Interviewer: The target is a bacterial plasmid stabilization protein: MSKYKIFETNRFLDDLEDVGSNLRKKIYNKIQNYAYPQLKINPYYGQNIKKLINYDPPTWRYRIGDYRLFYEIEQKENIIYIIAIEIRHKAY

The starting design is an antibody Fv, numbered sequentially along each chain: VH: QVQLVQSGAEVKKPGASVKVSCKASGYTFTSHAINWMRQAPGQGLEWMGWIYFLKDAAKYADKFQGRVTFTLDTSISTAYMELSRLRSDDTAVYYCARDTSRGFIFVYWGQGTLVTVSS VL: DVVMTQSPLSLPVTLGQPASISCRSSQSLVDSEGITYLHWYLQKPGQSPQLLIYKVSNRASGVPDRFSGSGSGTDFTLKISRVEAEDVGVYYCMQGLKSPITFGQGTKLEIK

Co-folded model of the target and the binder:
């Protein structure tokens, strides 16, 4: 059914380990329930999707709440590589 | 193509600080993290941490926490490592390396910067 | 922290003969997707480290096919089928699964 499959890179997984277990579970549940279903169908376009300017390899961002999920698309194999997550609750 | 060029050798006294630069070229500087490693004379490689513009964050190995600071100047595609309160056992060659956007695989390394700490 | 242990630490080899280096991790290096994050670097005398093998068995660009990697889980091997003079240096295994990123102690390969 879905055109794309998700590959969670070890950098993304390392990012998640840096947060407390309760917050990590909440973030991951939101990603799995809202971001991944949309990305598996169309990772290029959507309300929460933006292509980052001048990135090589080409990089997209999915915004969900206070989080930014960054990914690359391998179109030949239809793989979405989740490369990083940013949590916008910075000390500033 | 991809190139990392580091600043020159430094001689410092104990208690001082050193700032090593790493100028990148041949790729979009902000799209990959810069990792820092060091190697004491006759010793193995030791990871110090990384800085990643995309995440607006740096991570430091516990051993260096509180003494090391990583910064970026994206206008000149340069990463910096500053190590403070230097001790004689901080004498080492310091390397920057670019990882892949997808993980910790260090394909491109700087040439290394010798920092000598002696009284 | 994941401890990486290499053996031998010193490896004198006759030119043209095979060489084998062992690396063992204190934890499995396999992620939930089945990818193994074990990499090998060579540091030639006076040079920066260079990537030889990534993800256990994949040769980096420009690396001759006399170099091969194998292993699984926690036990890994780098092999050189026929040692050449340019292979002299210190070989490091590295785990890239999670921070802190850790290296083996290094194996110094020398021609006897």
């Amino acid at each position: 059914m879905s055109k794309y499959k998700i590959f969670e890179t070890n950098r993304f997984l390392d990012d998640l380990e840096d947060v407390g277990s309760n917050l990590r579970k909440k973030i991951y549940n939101k990603i799995q329930n809202y971001a991944y279903p949309q990305l598996k169908i169309n990772p290029y376009y959507g309300q929460n999707i933006k292509k980052l300017i001048n990135y090589d390899p080409p990089t997209w961002r999915y915004r969900i709440g206070d989080y930014r999920l960054f990914y690359e698309i391998e179109q030949k194999e239809n793989i979405i590589y989740i490369i990083a997550i940013e949590i916008r609750h910075k000390a500033y | 193509q991809v190139q990392l060029v580091q600043s020159g050798a430094e001689v410092k006294k104990p208690g001082a600080s050193v700032k090593v630069s790493c100028k990148a070229s041949g790729y979009t500087f902000t799209s990959h993290a810069i990792n820092w490693m060091r190697q004491a004379p006759g010793q193995g490689l030791e990871w110090m941490g990384w800085i990643y513009f995309l995440k607006d964050a740096a991570k430091y190995a516990d051993k260096f926490q509180g003494r090391v600071t990583f910064t970026l100047d994206t206008s000149i595609s340069t990463a910096y490592m500053e190590l403070s309160r230097l001790r004689s056992d901080d004498t080492a060659v310091y390397y920057c390396a670019r990882d892949t956007s997808r993980g910790f695989i260090f394909v491109y390394w700087g040439q290394g910067t010798l920092v000598t700490v002696s009284s | 922290d994941v401890v990486m242990t290499q053996s031998p630490l010193s490896l004198p080899v006759t030119l043209g003969q095979p060489a084998s280096i062992s690396c063992r991790s204190s934890q499995s290096l396999v992620d939930s997707e089945g990818i193994t994050y074990l990499h090998w670097y060579l540091q030639k005398p006076g040079q920066s480290p260079q990537l030889l093998i990534y993800k256990v068995s994949n040769r980096a660009s420009g690396v001759p096919d006399r170099f091969s990697g194998s292993g699984s889980g926690t036990d890994f091997t780098l092999k050189i089928s026929r040692v050449e003079a340019e292979d002299v240096g210190v070989y490091y295994c590295m785990q890239g699964l999670k921070s802190p990123i850790t290296f083996g102690q290094g194996t110094k390969l020398e021609i006897k």

How does it sit?

Designer: All structures and binding effects here are computed predictions, not laboratory measurements. Heavy D99 pairs with target R11, which heavy Y52 and F104 flank. Heavy S101 and R102 meet target E72, and heavy L54 rests against target Y55 and F70. The light chain covers target F7, N10 and D14. This design is our reference unless a better one replaces it.

Interviewer: Does heavy H32W, in CDR-H1, lose affinity?

Designer: Yes, predicted affinity drops. Histidine only grazes target D56 and P57, and with tryptophan the binder cannot be placed reliably. The double ring may be too bulky.

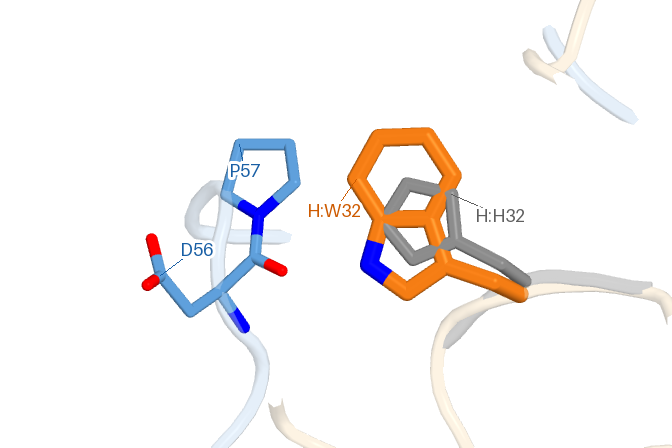
Heavy H32W is overlaid on the earlier pose near target D56 and P57, with the old side chain gray, the new orange and target residues blue. In every panel, a dashed line is a polar contact in that particular model; the text follows the consensus of the predictions, so the two can differ.

Interviewer: Is heavy L54M, in CDR-H2, an improvement?

Designer: No, it is predicted to be a large step backward. Leucine nestles against target Y55 and F70, while methionine leaves the binding arrangement uncertain. Those rings may prefer a compact, branched partner to a flexible one.

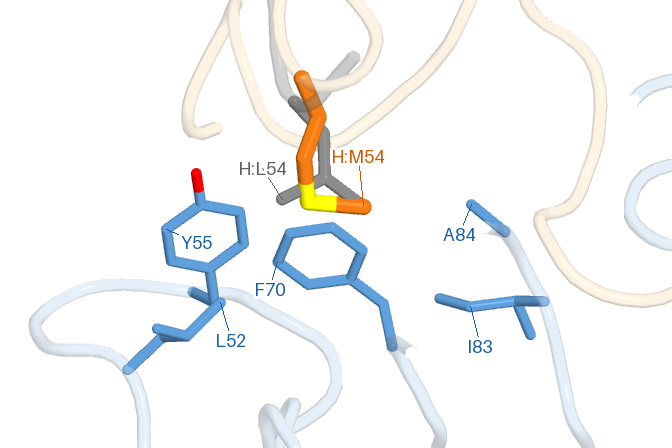
Heavy L54M is shown with target L52, Y55, F70, I83 and A84.

Interviewer: Does heavy S31K + light E33F weaken or strengthen association?

Designer: It greatly weakens predicted association. In the reference, heavy S31 touches target Y55 and hydrogen-bonds to the D56 backbone, while light E33 lies against target F7. The variant has no dependable structure, and neither mutation can be blamed alone.

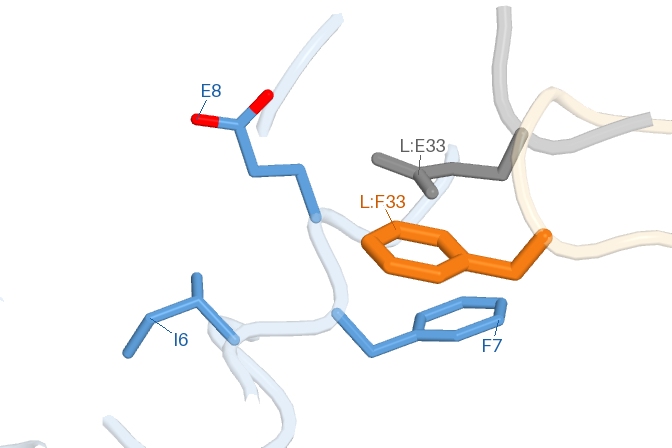
Light E33F is shown with target I6, F7 and E8.

Interviewer: How does light E33N, in CDR-L1, compare with the reference?

Designer: It far outperforms it in predicted affinity and becomes the reference. Asparagine stays against target F7, removes a negative charge beside target E8 and hydrogen-bonds to that residue's backbone. Trading repulsion for a bond probably explains the gain. Elsewhere, heavy T30 meets target Y55, and light G96 loses its backbone bond to target N10.

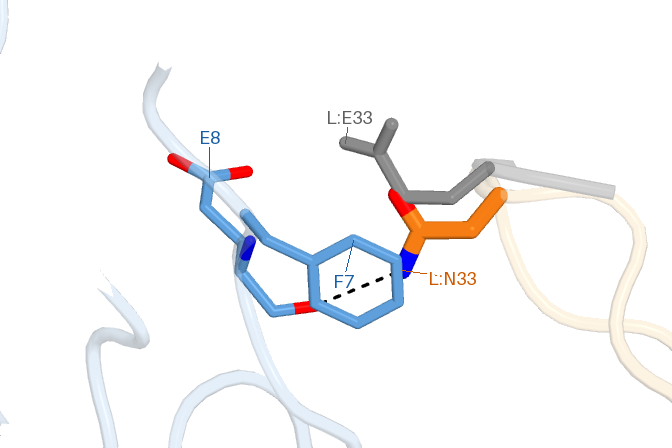
Light E33N is shown with target F7 and E8.

Interviewer: Does heavy S101L, in CDR-H3, cost affinity?

Designer: Yes, the predicted loss is large. Leucine reaches target I83 but gives up serine's hydrogen bond to target E72, whose carboxylate probably needs a polar partner. Heavy T30 and Y52 also lose their packing.

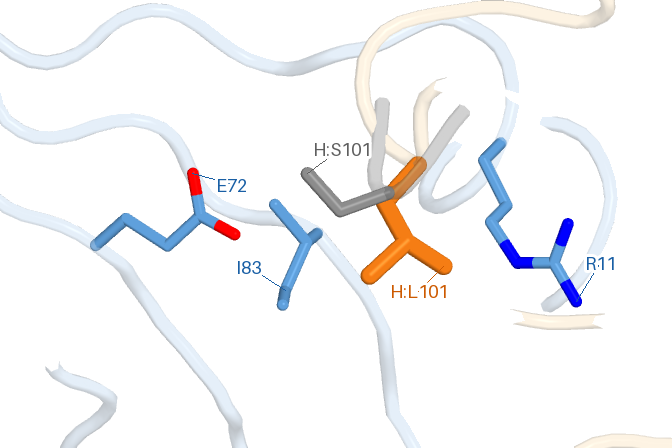
Heavy S101L is shown with target R11, E72 and I83.

Interviewer: Does light D31R, in CDR-L1, improve on the reference?

Designer: No, predicted binding is on par, so aspartate stays. It only brushes target L13, whereas arginine packs there, hydrogen-bonds to target N10 and pairs with target E17. However, heavy K59 loses its salt bridge to target D14, possibly offsetting these gains.

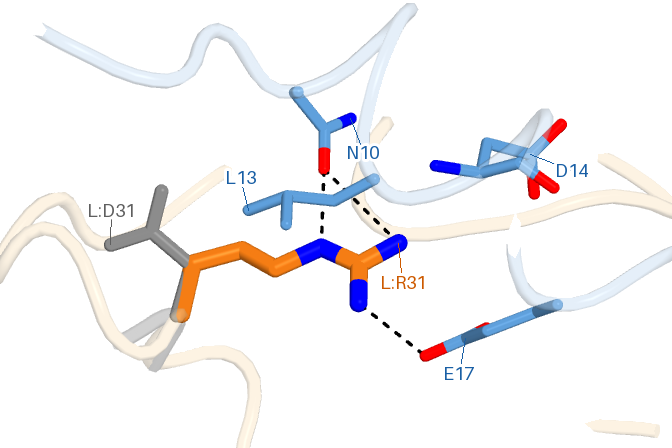
Light D31R is shown with target N10, L13, D14 and E17.

Interviewer: Is association stronger or weaker with heavy S31I, in CDR-H1?

Designer: Weaker, in the prediction. Isoleucine lies against target Y55 and D56 but lacks the hydroxyl for bonding to the D56 backbone. Extra packing seems a poor substitute.

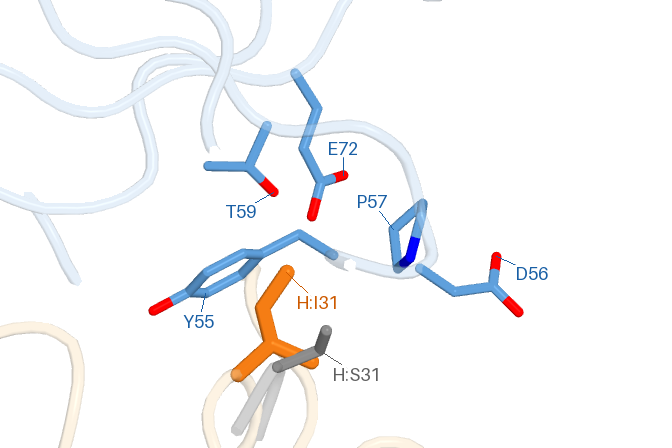
Heavy S31I is shown with target Y55, D56 and P57.

Interviewer: Where does heavy D99T, in CDR-H3, stand against the reference?

Designer: Its predicted affinity falls far short. Threonine removes the charge that pairs with target R11, and no convincing complex emerges. That salt bridge may anchor the loop.

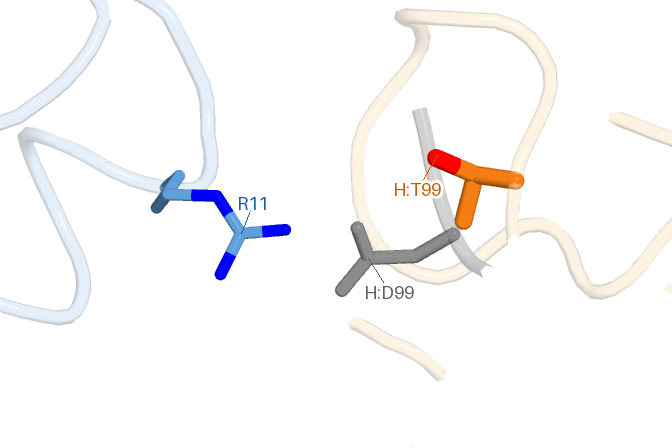
Heavy D99T is overlaid on the earlier pose beside target R11.

Interviewer: Does heavy S101R lose affinity?

Designer: No, it gains predicted affinity and joins light N33 in the reference. Serine's hydrogen bond to target E72 becomes a salt bridge, and arginine also bonds to target T59 and leans on P57. Its length and broad charged tip seem to serve all three. Heavy R102 adds a backbone bond to target N10.

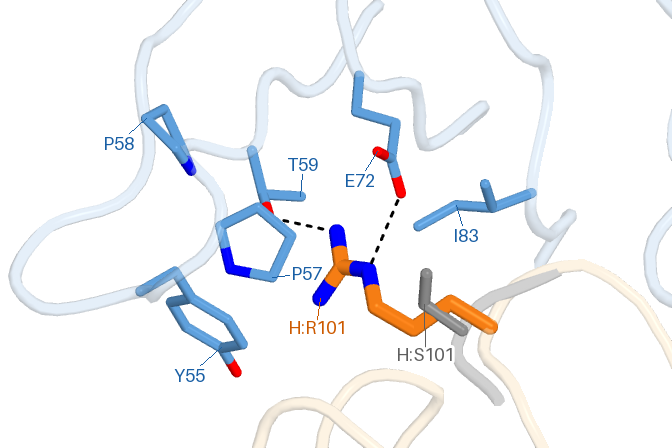
Heavy S101R is shown with target P57, T59 and E72.

Interviewer: Is heavy D99W an improvement?

Designer: No, predicted binding is much worse. Tryptophan cannot form the salt bridge to target R11, and the binder's placement becomes uncertain. As with threonine, the missing charge is a likely cause, perhaps compounded by bulk.

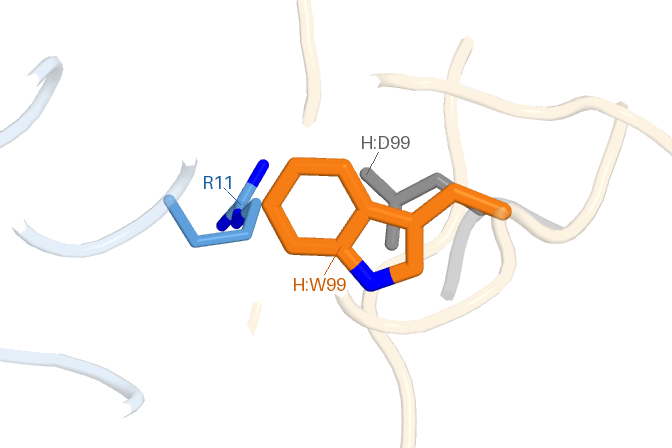
Heavy D99W is overlaid on the earlier pose beside target R11.

Interviewer: Does heavy R101K weaken or strengthen association?

Designer: It sharply weakens modelled association. Lysine keeps the bonds to target T59 and E72, but packs against E72 instead of P57. Arginine's flat tip may fit better, though the contacts hardly explain so large a drop.

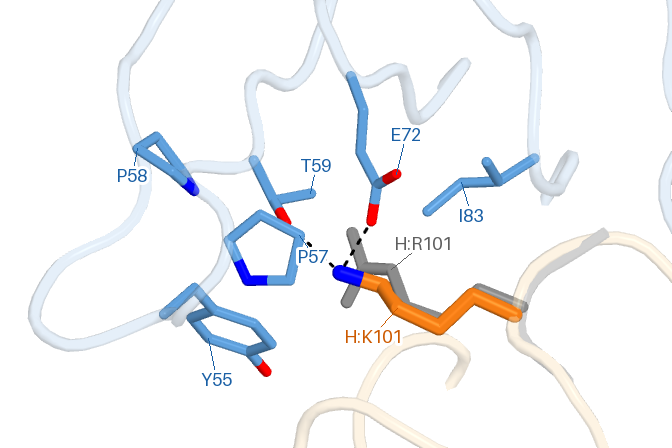
Heavy R101K is shown with target P57, T59 and E72.

Interviewer: How does heavy D99N + light N33F compare with the reference?

Designer: It falls far short in computed affinity, with no trustworthy arrangement. The design removes both the charge facing target R11 and the amide bonded to the target E8 backbone. Either loss could matter, and their effects cannot be separated.

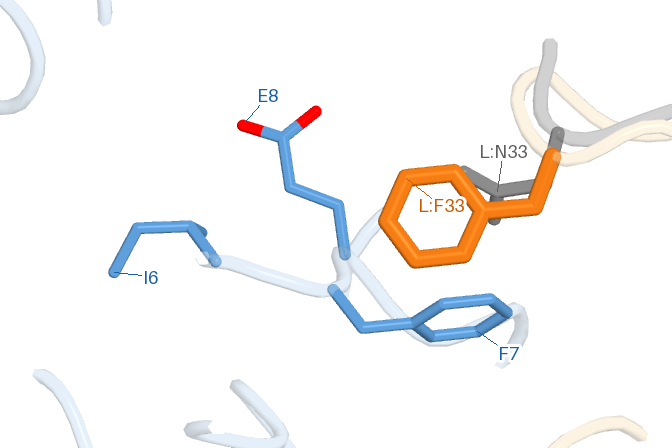
Light N33F is overlaid on the earlier pose near target I6, F7 and E8.

Interviewer: Is affinity lost with heavy R101Y?

Designer: Yes, a large loss is predicted. Tyrosine makes only glancing contact with target T9 and I83, giving up arginine's hold on target P57, T59 and E72. A rigid, uncharged ring seems unable to engage those partners.

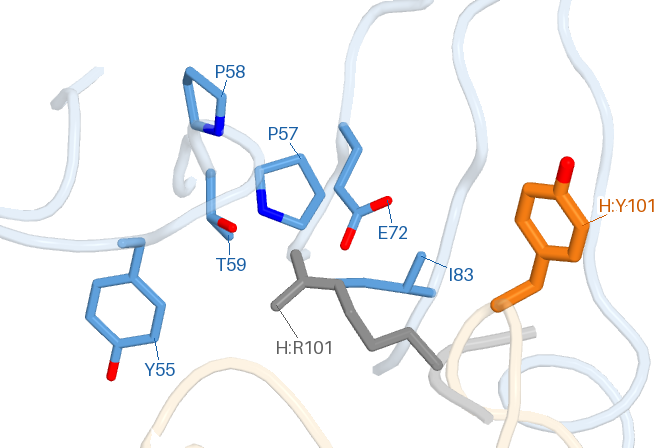
Heavy R101Y is shown with target P57, T59, E72 and I83.

Interviewer: Is heavy T28R, in CDR-H1, an improvement?

Designer: No, predicted binding takes a large step backward. Threonine only skims target N54 and D56 in the reference. Arginine pairs with target D56 and touches P57, but the binder sits differently, so an attractive local bridge may come at the expense of overall fit.

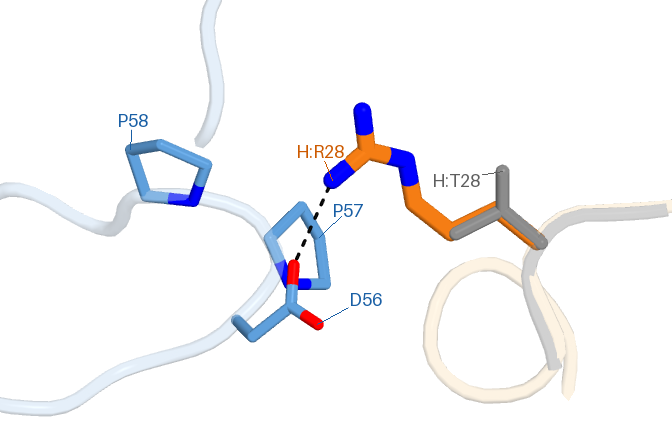
Heavy T28R is shown near target D56, P57 and P58, with the old binder overlaid on the new pose.

Interviewer: Does heavy H32Y + heavy Y52F weaken or strengthen association?

Designer: It strengthens predicted association, and both mutations enter the reference. Heavy Y32 rests on target P57, where histidine has no lasting contact, and heavy F52 keeps a ring against target R11 without the hydroxyl. Heavy T28, F53 and L54 gain packing against target D56, Y55 and T59, respectively. The two loops may fit more snugly, but neither mutation can be credited alone.

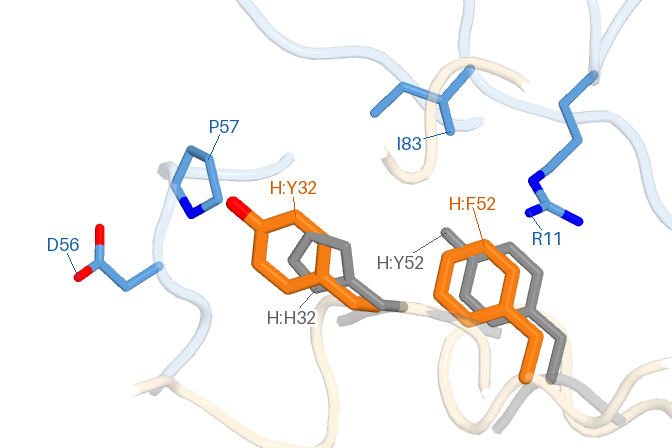
Heavy H32Y + heavy Y52F is shown with target R11, D56, P57 and I83.

Interviewer: How does light K98Y, in CDR-L3, compare with the reference?

Designer: It falls far short in predicted affinity. Lysine just reaches target D14, and tyrosine makes no consistent contact. Heavy T28 and T30 lose their packing, light L97 loses its backbone bond to target N10, and heavy D56 approaches the similarly charged target E86. The local contacts explain little, so the cost may lie in these wider changes.

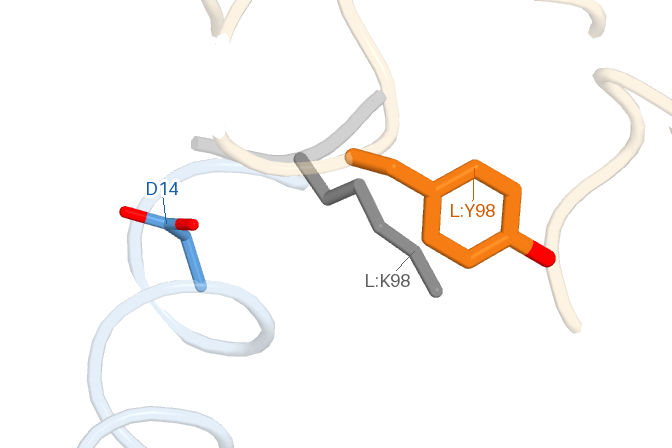
Light K98Y is shown with target D14.

Interviewer: Which design is best overall?

Designer: The one with heavy H32Y + heavy Y52F + heavy S101R + light E33N. Its interface is modelled with confidence, and its predicted binding is far better than the starting design's. Its sequence is: VH: QVQLVQSGAEVKKPGASVKVSCKASGYTFTSYAINWMRQAPGQGLEWMGWIFFLKDAAKYADKFQGRVTFTLDTSISTAYMELSRLRSDDTAVYYCARDTRRGFIFVYWGQGTLVTVSS VL: DVVMTQSPLSLPVTLGQPASISCRSSQSLVDSNGITYLHWYLQKPGQSPQLLIYKVSNRASGVPDRFSGSGSGTDFTLKISRVEAEDVGVYYCMQGLKSPITFGQGTKLEIK

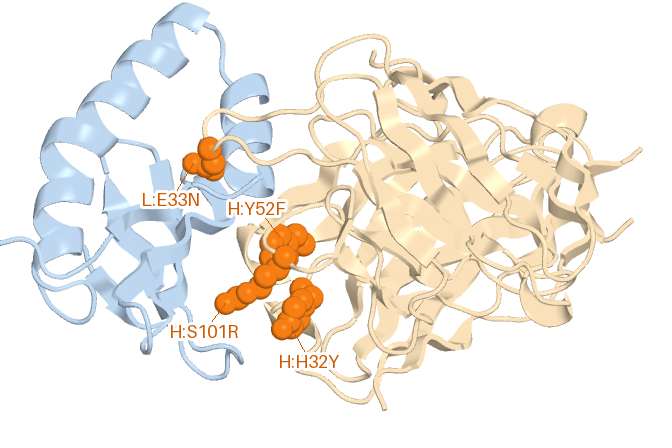
The whole final complex is shown with the target pale blue, the binder pale orange and the side chains that differ from the start as orange spheres.

Interviewer: What does this target want from a binder?

Designer: The predictions favor matched charges in CDR-H3: aspartate at heavy 99 for target R11, flanked by rings at heavy 52 and 104, and arginines at heavy 101 and 102 for target E72. Around these, they favor leucine at heavy 54 against target Y55 and F70, a small hydrogen-bonding residue at heavy 31, and a neutral amide at light 33. Tyrosine at heavy 32 is favored together with phenylalanine at heavy 52.

They argue against a negative charge beside target E8, trading hydrogen bonds for greasy bulk, and treating lysine as arginine or methionine as leucine. Even lightly engaged positions need care, since arginine at heavy 28, tryptophan at heavy 32 and tyrosine at light 98 all lower predicted affinity.